# Mutating a minibinder against a nitrogen starvation response protein

A phenylalanine on a loop was the landmark of this site on the MSMEG_0570 family nitrogen starvation response protein from Verrucomicrobiota. Just before it came a helix bearing another phenylalanine, a valine, an arginine and a lysine. The site also took in the target's N-terminus and several small polar residues.

Target sequence: MPEVIFTVQLPSGETKRCYSPSSVVHDYFKTGEIMSVTEFTNRSRNALTEASERVRKKFGFSCTSAAAQLDEIEHFTSTQPPNATVRIVDI

Starting minibinder, 90 residues: PHSLSLREFRRLMFELMRKFANFMREFEEQLKKDPSPEAVKRYMRALVKFAIDEHPEDRHRLESILITVEAFSADLLKEIFEEIMAEINQ

In silico complex, binder last:
């Protein structure tokens, strides 16, 4: 509910479960959406940065979970061709 | 919206805090730096307000929780917070 899990399929076929501390991620992704690895990474950065800012504004601390998830996303996308496709399996 | 009984507040606050389990770990880290009852009350207030922003469809119910947070003493809220965190961390 407050936590959002979005599951994505990488070009390799591997699926990854990704976390957001805010429902704002629903503004960035829809189930079934297909996009490039580059676009997925950029949208993920924007979504998790906005989610982290919502946490900071309300609680006064930086959300380490959002930062860790973005680092993980950048790590697992770094091994994929930038123009290959990512599919949003579930959100 | 009406203030809640102690029993109702504990149940509903537990349900809310459990849904924010990842935040509760971060709250615990921040509270180690300032474990005062006033800091606990501040975080509980912030959590309920955040939940209202994230889920405006539940506003009426969440406002009852918020009213109760404001009505209870910081010392009572700290006791409740610690009891709930012990249950969540089981």

The binder met this surface mainly through helices 1 and 2. Each trial made one mutation in the baseline, meaning the best design up to that point, and was compared with it. All structures and changes in binding described here were predicted, and none was measured.

## Trial 1: K19L

Lys19, on binder helix 1, lay against the target's Pro2 and was replaced by leucine. The mutation was predicted to diminish binding and was dropped. The variant could not be placed reliably on the target, so its contacts were unknown. Possibly a branched, wholly nonpolar side chain was a poor match for the polar groups around the target's N-terminus.

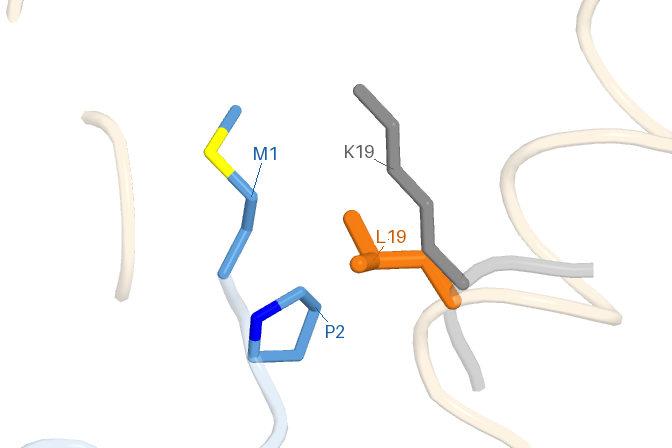
K19L overlaid on the baseline pose near target Met1 and Pro2, with the old side chain in gray, the new one in orange and target residues in blue. Only one of the repeated predictions is pictured each time, with dashes for its possible hydrogen bonds; some don't hold up in repeat predictions, and the text doesn't count them.

## Trial 2: E26D

Aspartate replaced Glu26 of binder helix 1, which rested on target Phe61 and Cys63 and hydrogen-bonded to the backbone and side chains of target Thr64 and Ser65. The calculation disfavored the change, and glutamate stayed. No dependable binding geometry emerged. Aspartate keeps the charge but is one methylene shorter, which suggested that the carboxylate needed glutamate's reach to meet its partners.

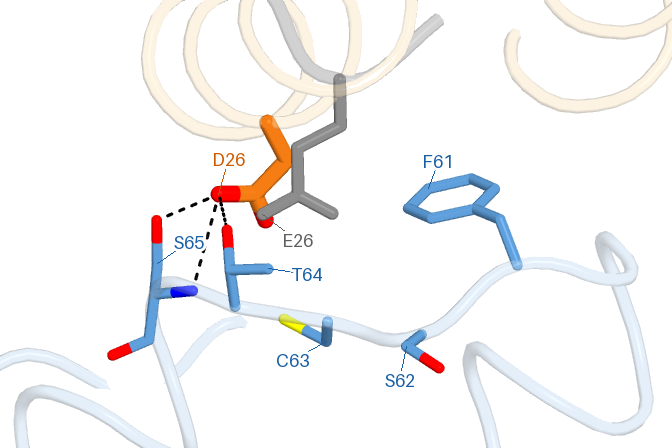
E26D, shown with the target stretch from Phe61 to Ser65.

## Trial 3: E54Q

On binder helix 2, Glu54 hydrogen-bonded to target Ser22 and Ser23 and formed a salt bridge with target Arg54. Changing it to glutamine was predicted to diminish binding, so the baseline stood. The arrangement of the new complex was uncertain. Since glutamine has nearly the same shape and can still form hydrogen bonds, the likely cost was the negative charge facing the arginine.

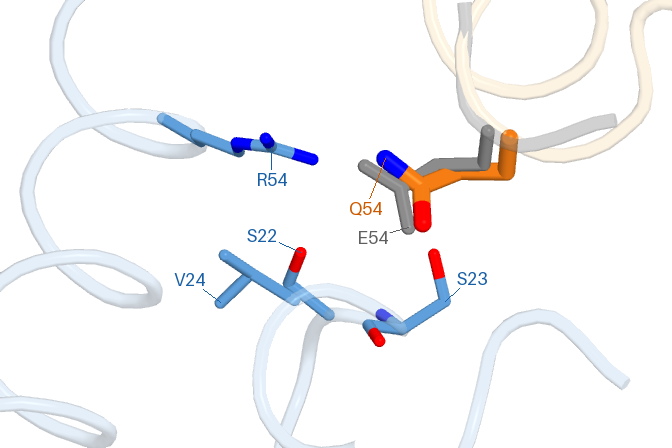
E54Q superimposed on the baseline pose, beside target Ser22, Ser23, Val24 and Arg54.

## Trial 4: F27V

Phe27 of binder helix 1, in contact with target Phe59 and Phe61, was cut down to valine. This was predicted to boost binding greatly, and the variant became the baseline.

Val27 kept only the contact with target Phe61, but its neighbors adjusted. Binder Phe23 left target Pro21, reached target Phe61 and gained a backbone hydrogen bond to target Glu3, while binder Tyr43 met target Phe59. The original ring may have crowded an already aromatic patch, with the smaller hydrophobic side chain letting the other rings settle.

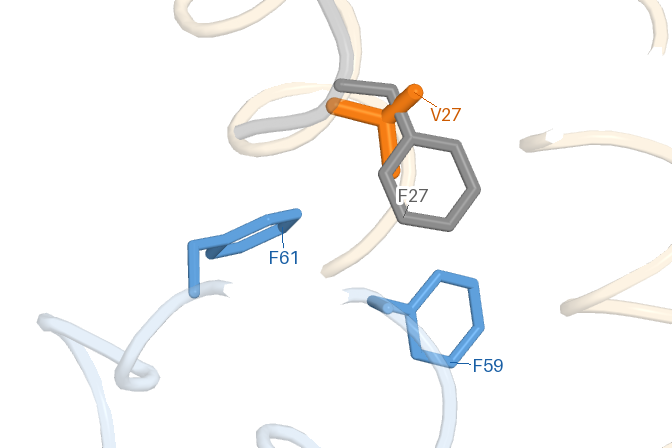
F27V next to target Phe59 and Phe61.

## Trial 5: E26F

Phenylalanine took the place of binder Glu26, which now lay against target Phe61, Cys63 and Thr64 and still hydrogen-bonded to target Thr64 and Ser65. The mutation was strongly disfavored by the calculation and was discarded. It gave no trustworthy model of the complex. A phenyl ring cannot replace those hydrogen bonds, and together with E26D this pointed to a need for both the carboxylate and its reach.

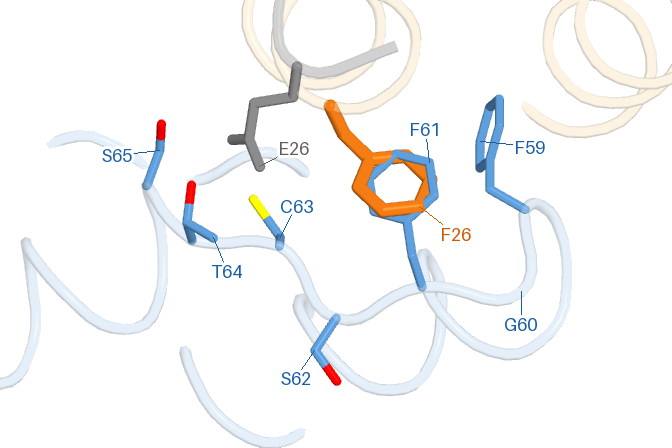
E26F laid over the baseline pose, with target residues Phe59 through Ser65.

## Trial 6: Y43V

Tyr43 on binder helix 2 touched target Phe59 and Phe61 before its mutation to valine. Predicted binding was about the same, and tyrosine was retained. Val43 only grazed target Phe59, while binder Ala21, through its backbone, and binder Asn22 gained hydrogen bonds to target Glu3. Either those gains offset the lost packing, or the ring had contributed little.

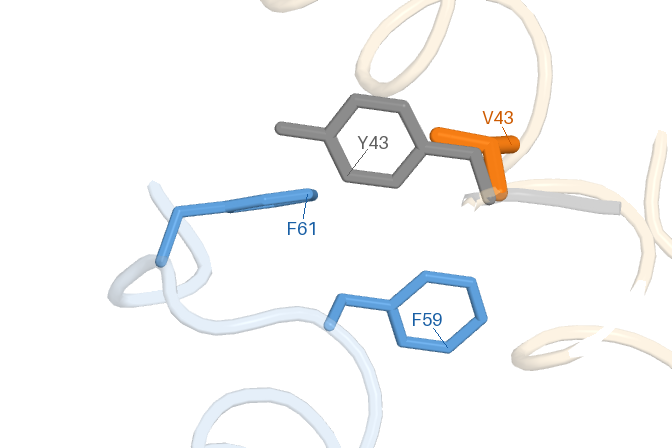
Y43V with target Phe59 and Phe61.

## Trial 7: F20Y

Binder Phe20, which sat against target Pro2 from helix 1, was changed to tyrosine. The calculation favored this mutation, and it joined F27V in the baseline.

Tyr20 stayed on the proline, and further contacts appeared along the helix: binder Lys19 with target Pro2, binder Phe23 with target Cys63, and binder Val27 with target Phe59. Aromatic rings pack well against proline, and a hydroxyl may have suited the polar surroundings. It showed no hydrogen bond to the target, however, so the gain may instead have come from better seating of the helix.

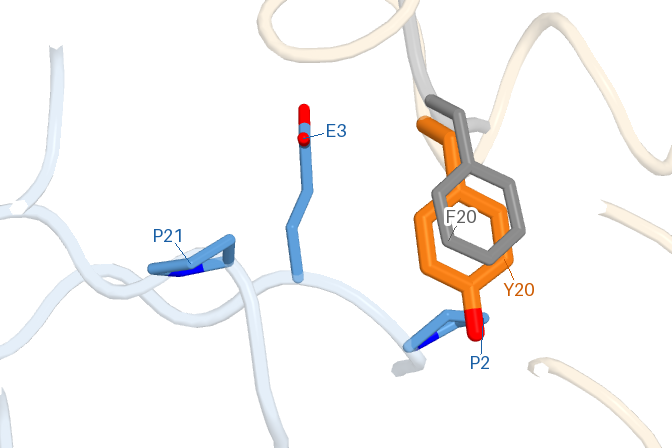
F20Y near target Pro2, Glu3 and Pro21.

## Trial 8: F50A

Alanine was substituted for Phe50 of binder helix 2, whose ring nestled among target Ser22, Arg54, Val55, Lys58 and Phe59. Binding was predicted to diminish sharply, and the baseline was kept.

Ala50 touched only target Met1. Binder Glu54 picked up target Pro2, but the contacts gained by binder Lys19, Phe23 and Val27 in the previous trial disappeared. A methyl group presumably could not fill the space between the target's hydrophobic residues and the aliphatic stems of its arginine and lysine.

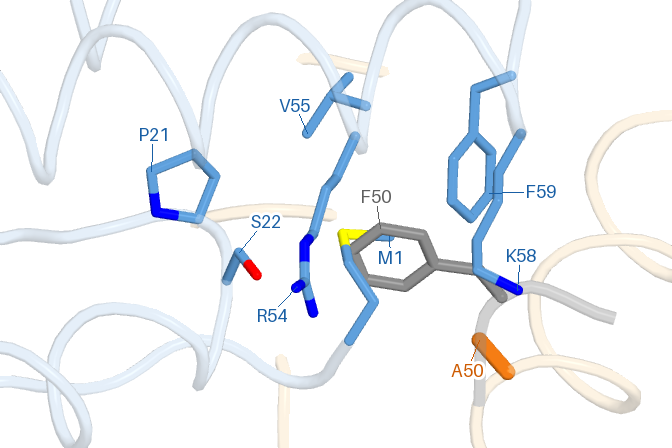
F50A among target Met1, Ser22, Arg54, Val55, Lys58 and Phe59.

## Trial 9: F23N

From helix 1, binder Phe23 contacted target Val55, Phe59, Phe61 and Cys63, and its backbone hydrogen-bonded to target Glu3. Asparagine in this position was heavily disfavored by the calculation and was not adopted. No reliable placement was found for the variant. The likely trouble was that a small polar amide could not cover the hydrophobic patch under the ring.

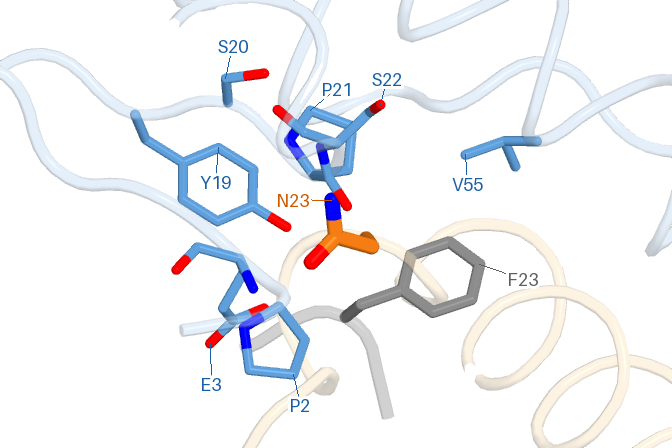
F23N overlaid on the baseline pose, with target Pro2, Glu3, Tyr19, Pro21 and Val55 among the residues drawn.

## Trial 10: D58Y

Asp58, in a binder loop with no persistent contact to the target, became tyrosine. The change was predicted to boost binding and was carried forward with F20Y and F27V. Tyr58 made no lasting contact either, so the interface contacts did not explain the gain.

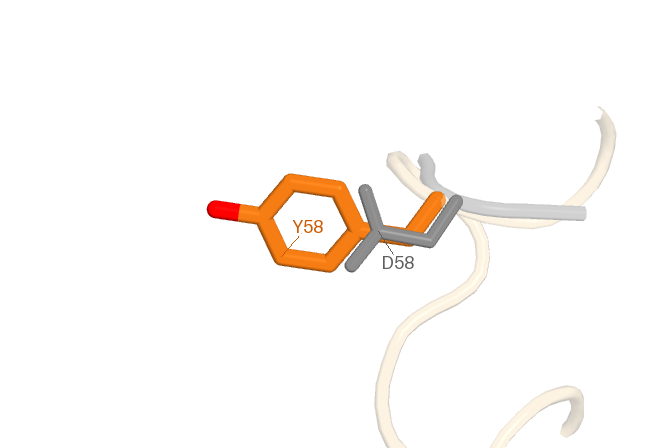
D58Y, with no target residue near enough to draw.

## Trial 11: K19S

Serine replaced binder Lys19, which leaned on target Pro2. The calculation favored the serine, and it entered the baseline. Ser19 preserved the proline contact and added a hydrogen bond between its own backbone and that of target Glu3. A small polar residue may have let the two main chains approach more closely. That would also fit the result with the bulkier, nonpolar leucine, although leucine was tried in an earlier baseline.

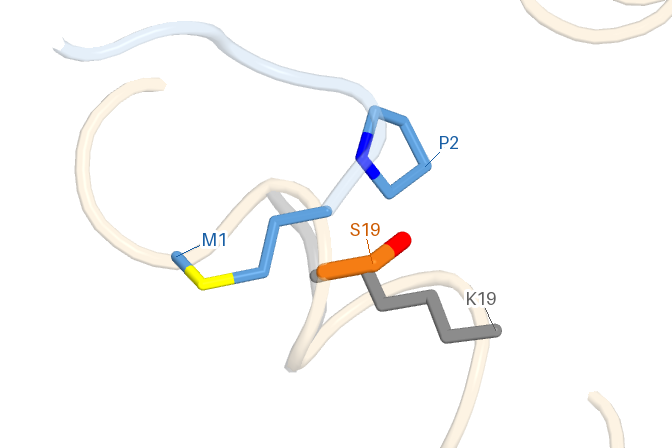
K19S beside target Met1 and Pro2.

## Trial 12: F50E

Glutamate was substituted for binder Phe50, still surrounded by target Ser22, Arg54, Val55, Lys58 and Phe59. The mutation was predicted to diminish binding greatly, and phenylalanine remained.

Glu50 formed salt bridges with target Arg54 and Lys58 and a hydrogen bond to the backbone of target Met1, but did not touch target Val55 or Phe59. Binder Ser19 also lost its hold on target Pro2 and Glu3, and binder Tyr20 came away from target Glu3. Read alongside F50A, this suggested that the position needed hydrophobic bulk, for which complementary charge was no substitute.

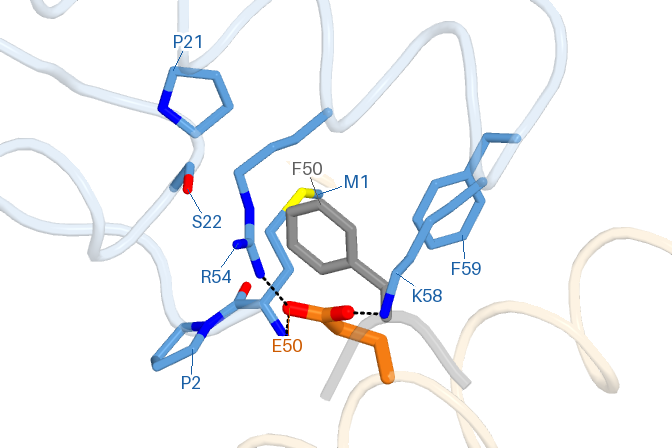
F50E with target Met1, Ser22, Arg54, Lys58 and Phe59.

## Trial 13: S3A

Ser3, in a loop near the binder's N-terminus, had no stable contact with the target and was mutated to alanine. The calculation was essentially indifferent, leaving the baseline as it was. Ala3 likewise found no steady partner, as might be expected outside the interface.

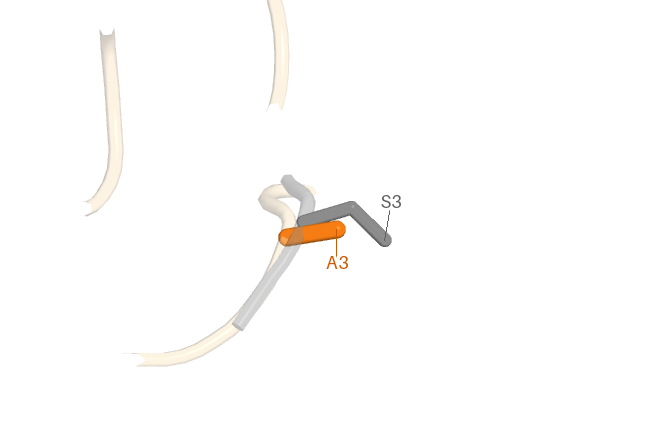
S3A, with no target residue within drawing distance.

## Trial 14: A46L

Ala46 of binder helix 2, which touched target Phe59, was enlarged to leucine. Predicted binding hardly moved, and alanine was kept. Leu46 met the same ring, but binder Leu47 lost it, binder Phe23 lost target Cys63, and binder Phe50 lost target Ser22. The added bulk seemed to pack at its neighbors' expense.

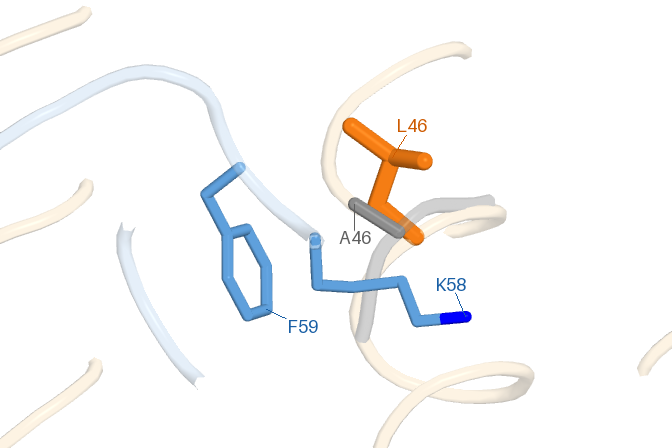
A46L alongside target Lys58 and Phe59.

## Trial 15: Q30I

Isoleucine replaced Gln30, which rested on target Phe61 from binder helix 1. It was neither favored nor disfavored by the calculation and was not carried forward. Ile30 maintained the contact, and binder Val27 also reached target Phe61. More hydrophobic surface around this ring apparently offered little.

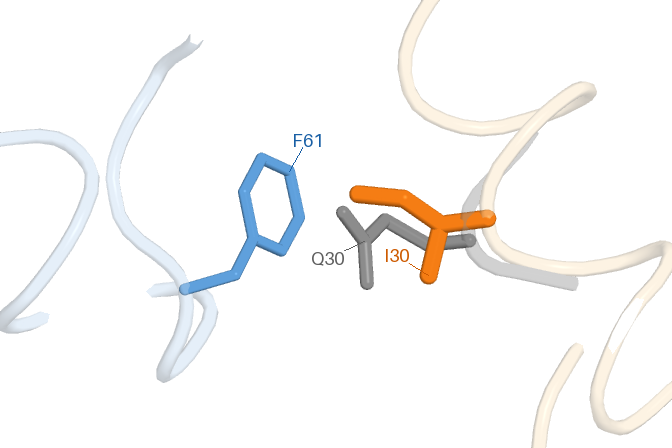
Q30I next to target Phe61.

## Trial 16: H55A

Binder His55, a loop residue that by now only brushed target Pro2 and Ser23, was trimmed to alanine. The change had no appreciable effect on predicted binding, so histidine stayed. Ala55 lay against target Met1, and the imidazole had probably been adding little in this baseline.

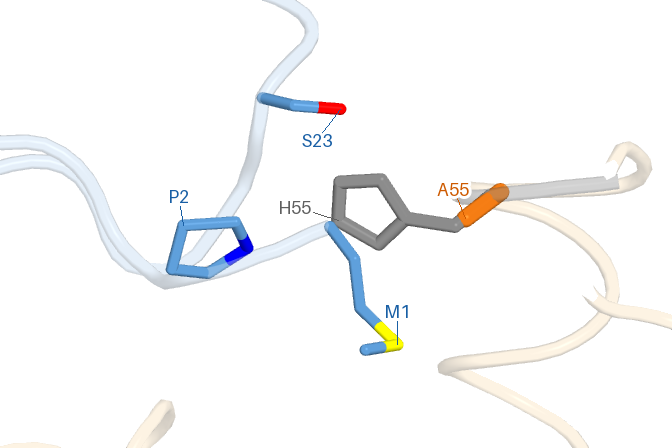
H55A near target Met1, Pro2 and Ser23.

## Trial 17: N22R

Asn22 on binder helix 1 touched target Glu3 and Tyr19, hydrogen-bonding to the glutamate through both backbone and side chain. With arginine in its place, computed binding was much the same, and the baseline held. Arg22 kept the backbone bond and the tyrosine contact, but lost the side-chain bond and formed no salt bridge. The retained interactions may have been the ones that mattered.

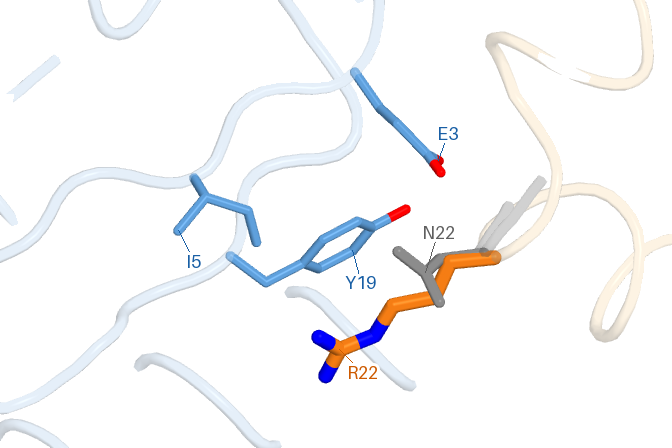
N22R with target Glu3, Ile5 and Tyr19.

## Trial 18: Q30F

Binder Gln30, still against target Phe61, was changed to phenylalanine. The calculation showed no real preference, and glutamine was retained. Phe30 contacted the same target ring with no changes elsewhere. Amide, aliphatic and aromatic side chains had all fared alike, suggesting a tolerant position at the rim of the interface.

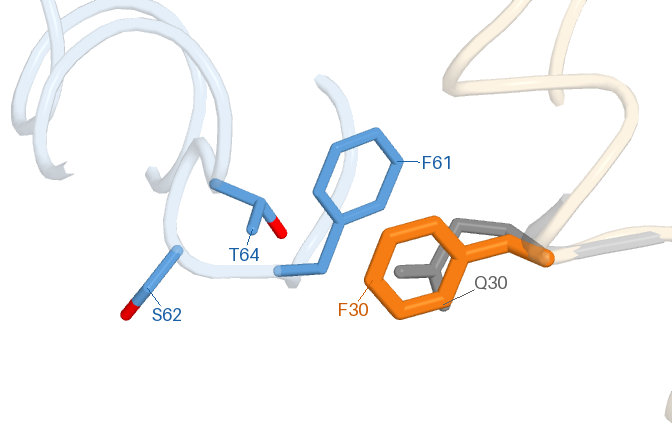
Q30F beside target Phe61, Ser62 and Thr64.

## The design with K19S, F20Y, F27V and D58Y

The best design overall combined these four mutations. The calculation favored it far above the start, and its interface was predicted with confidence.

Final sequence: PHSLSLREFRRLMFELMRSYANFMREVEEQLKKDPSPEAVKRYMRALVKFAIDEHPEYRHRLESILITVEAFSADLLKEIFEEIMAEINQ

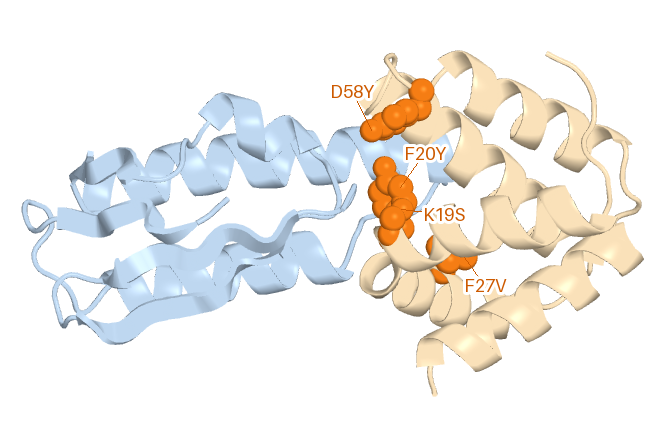
The whole final complex, with the target in pale blue, the binder in pale orange and the side chains that differ from the start as orange spheres.

## What this target asked of a binder

The predictions favored large hydrophobic rings at binder positions 23 and 50, covering the target surface around Val55, Phe59 and Phe61. They also favored glutamate at binder position 26, reaching target Thr64 and Ser65, and at binder position 54, facing target Ser22, Ser23 and Arg54.

Around those anchors, the preferred binder residues were a compact valine at 27, and a small polar serine at 19 with tyrosine at 20 against target Pro2 and Glu3. Tyrosine at binder position 58 was favored for no evident reason. Binder positions 3, 22, 30, 43, 46 and 55 tolerated the replacements tried without benefiting.

On the binder, the predictions argued against leucine at 19, a bulky ring at 27, a shorter acid or an aromatic at 26, and loss of the charge at 54. They weighed heavily against trading either Phe23 or Phe50 for a small or polar residue, even where the exchange offered new salt bridges.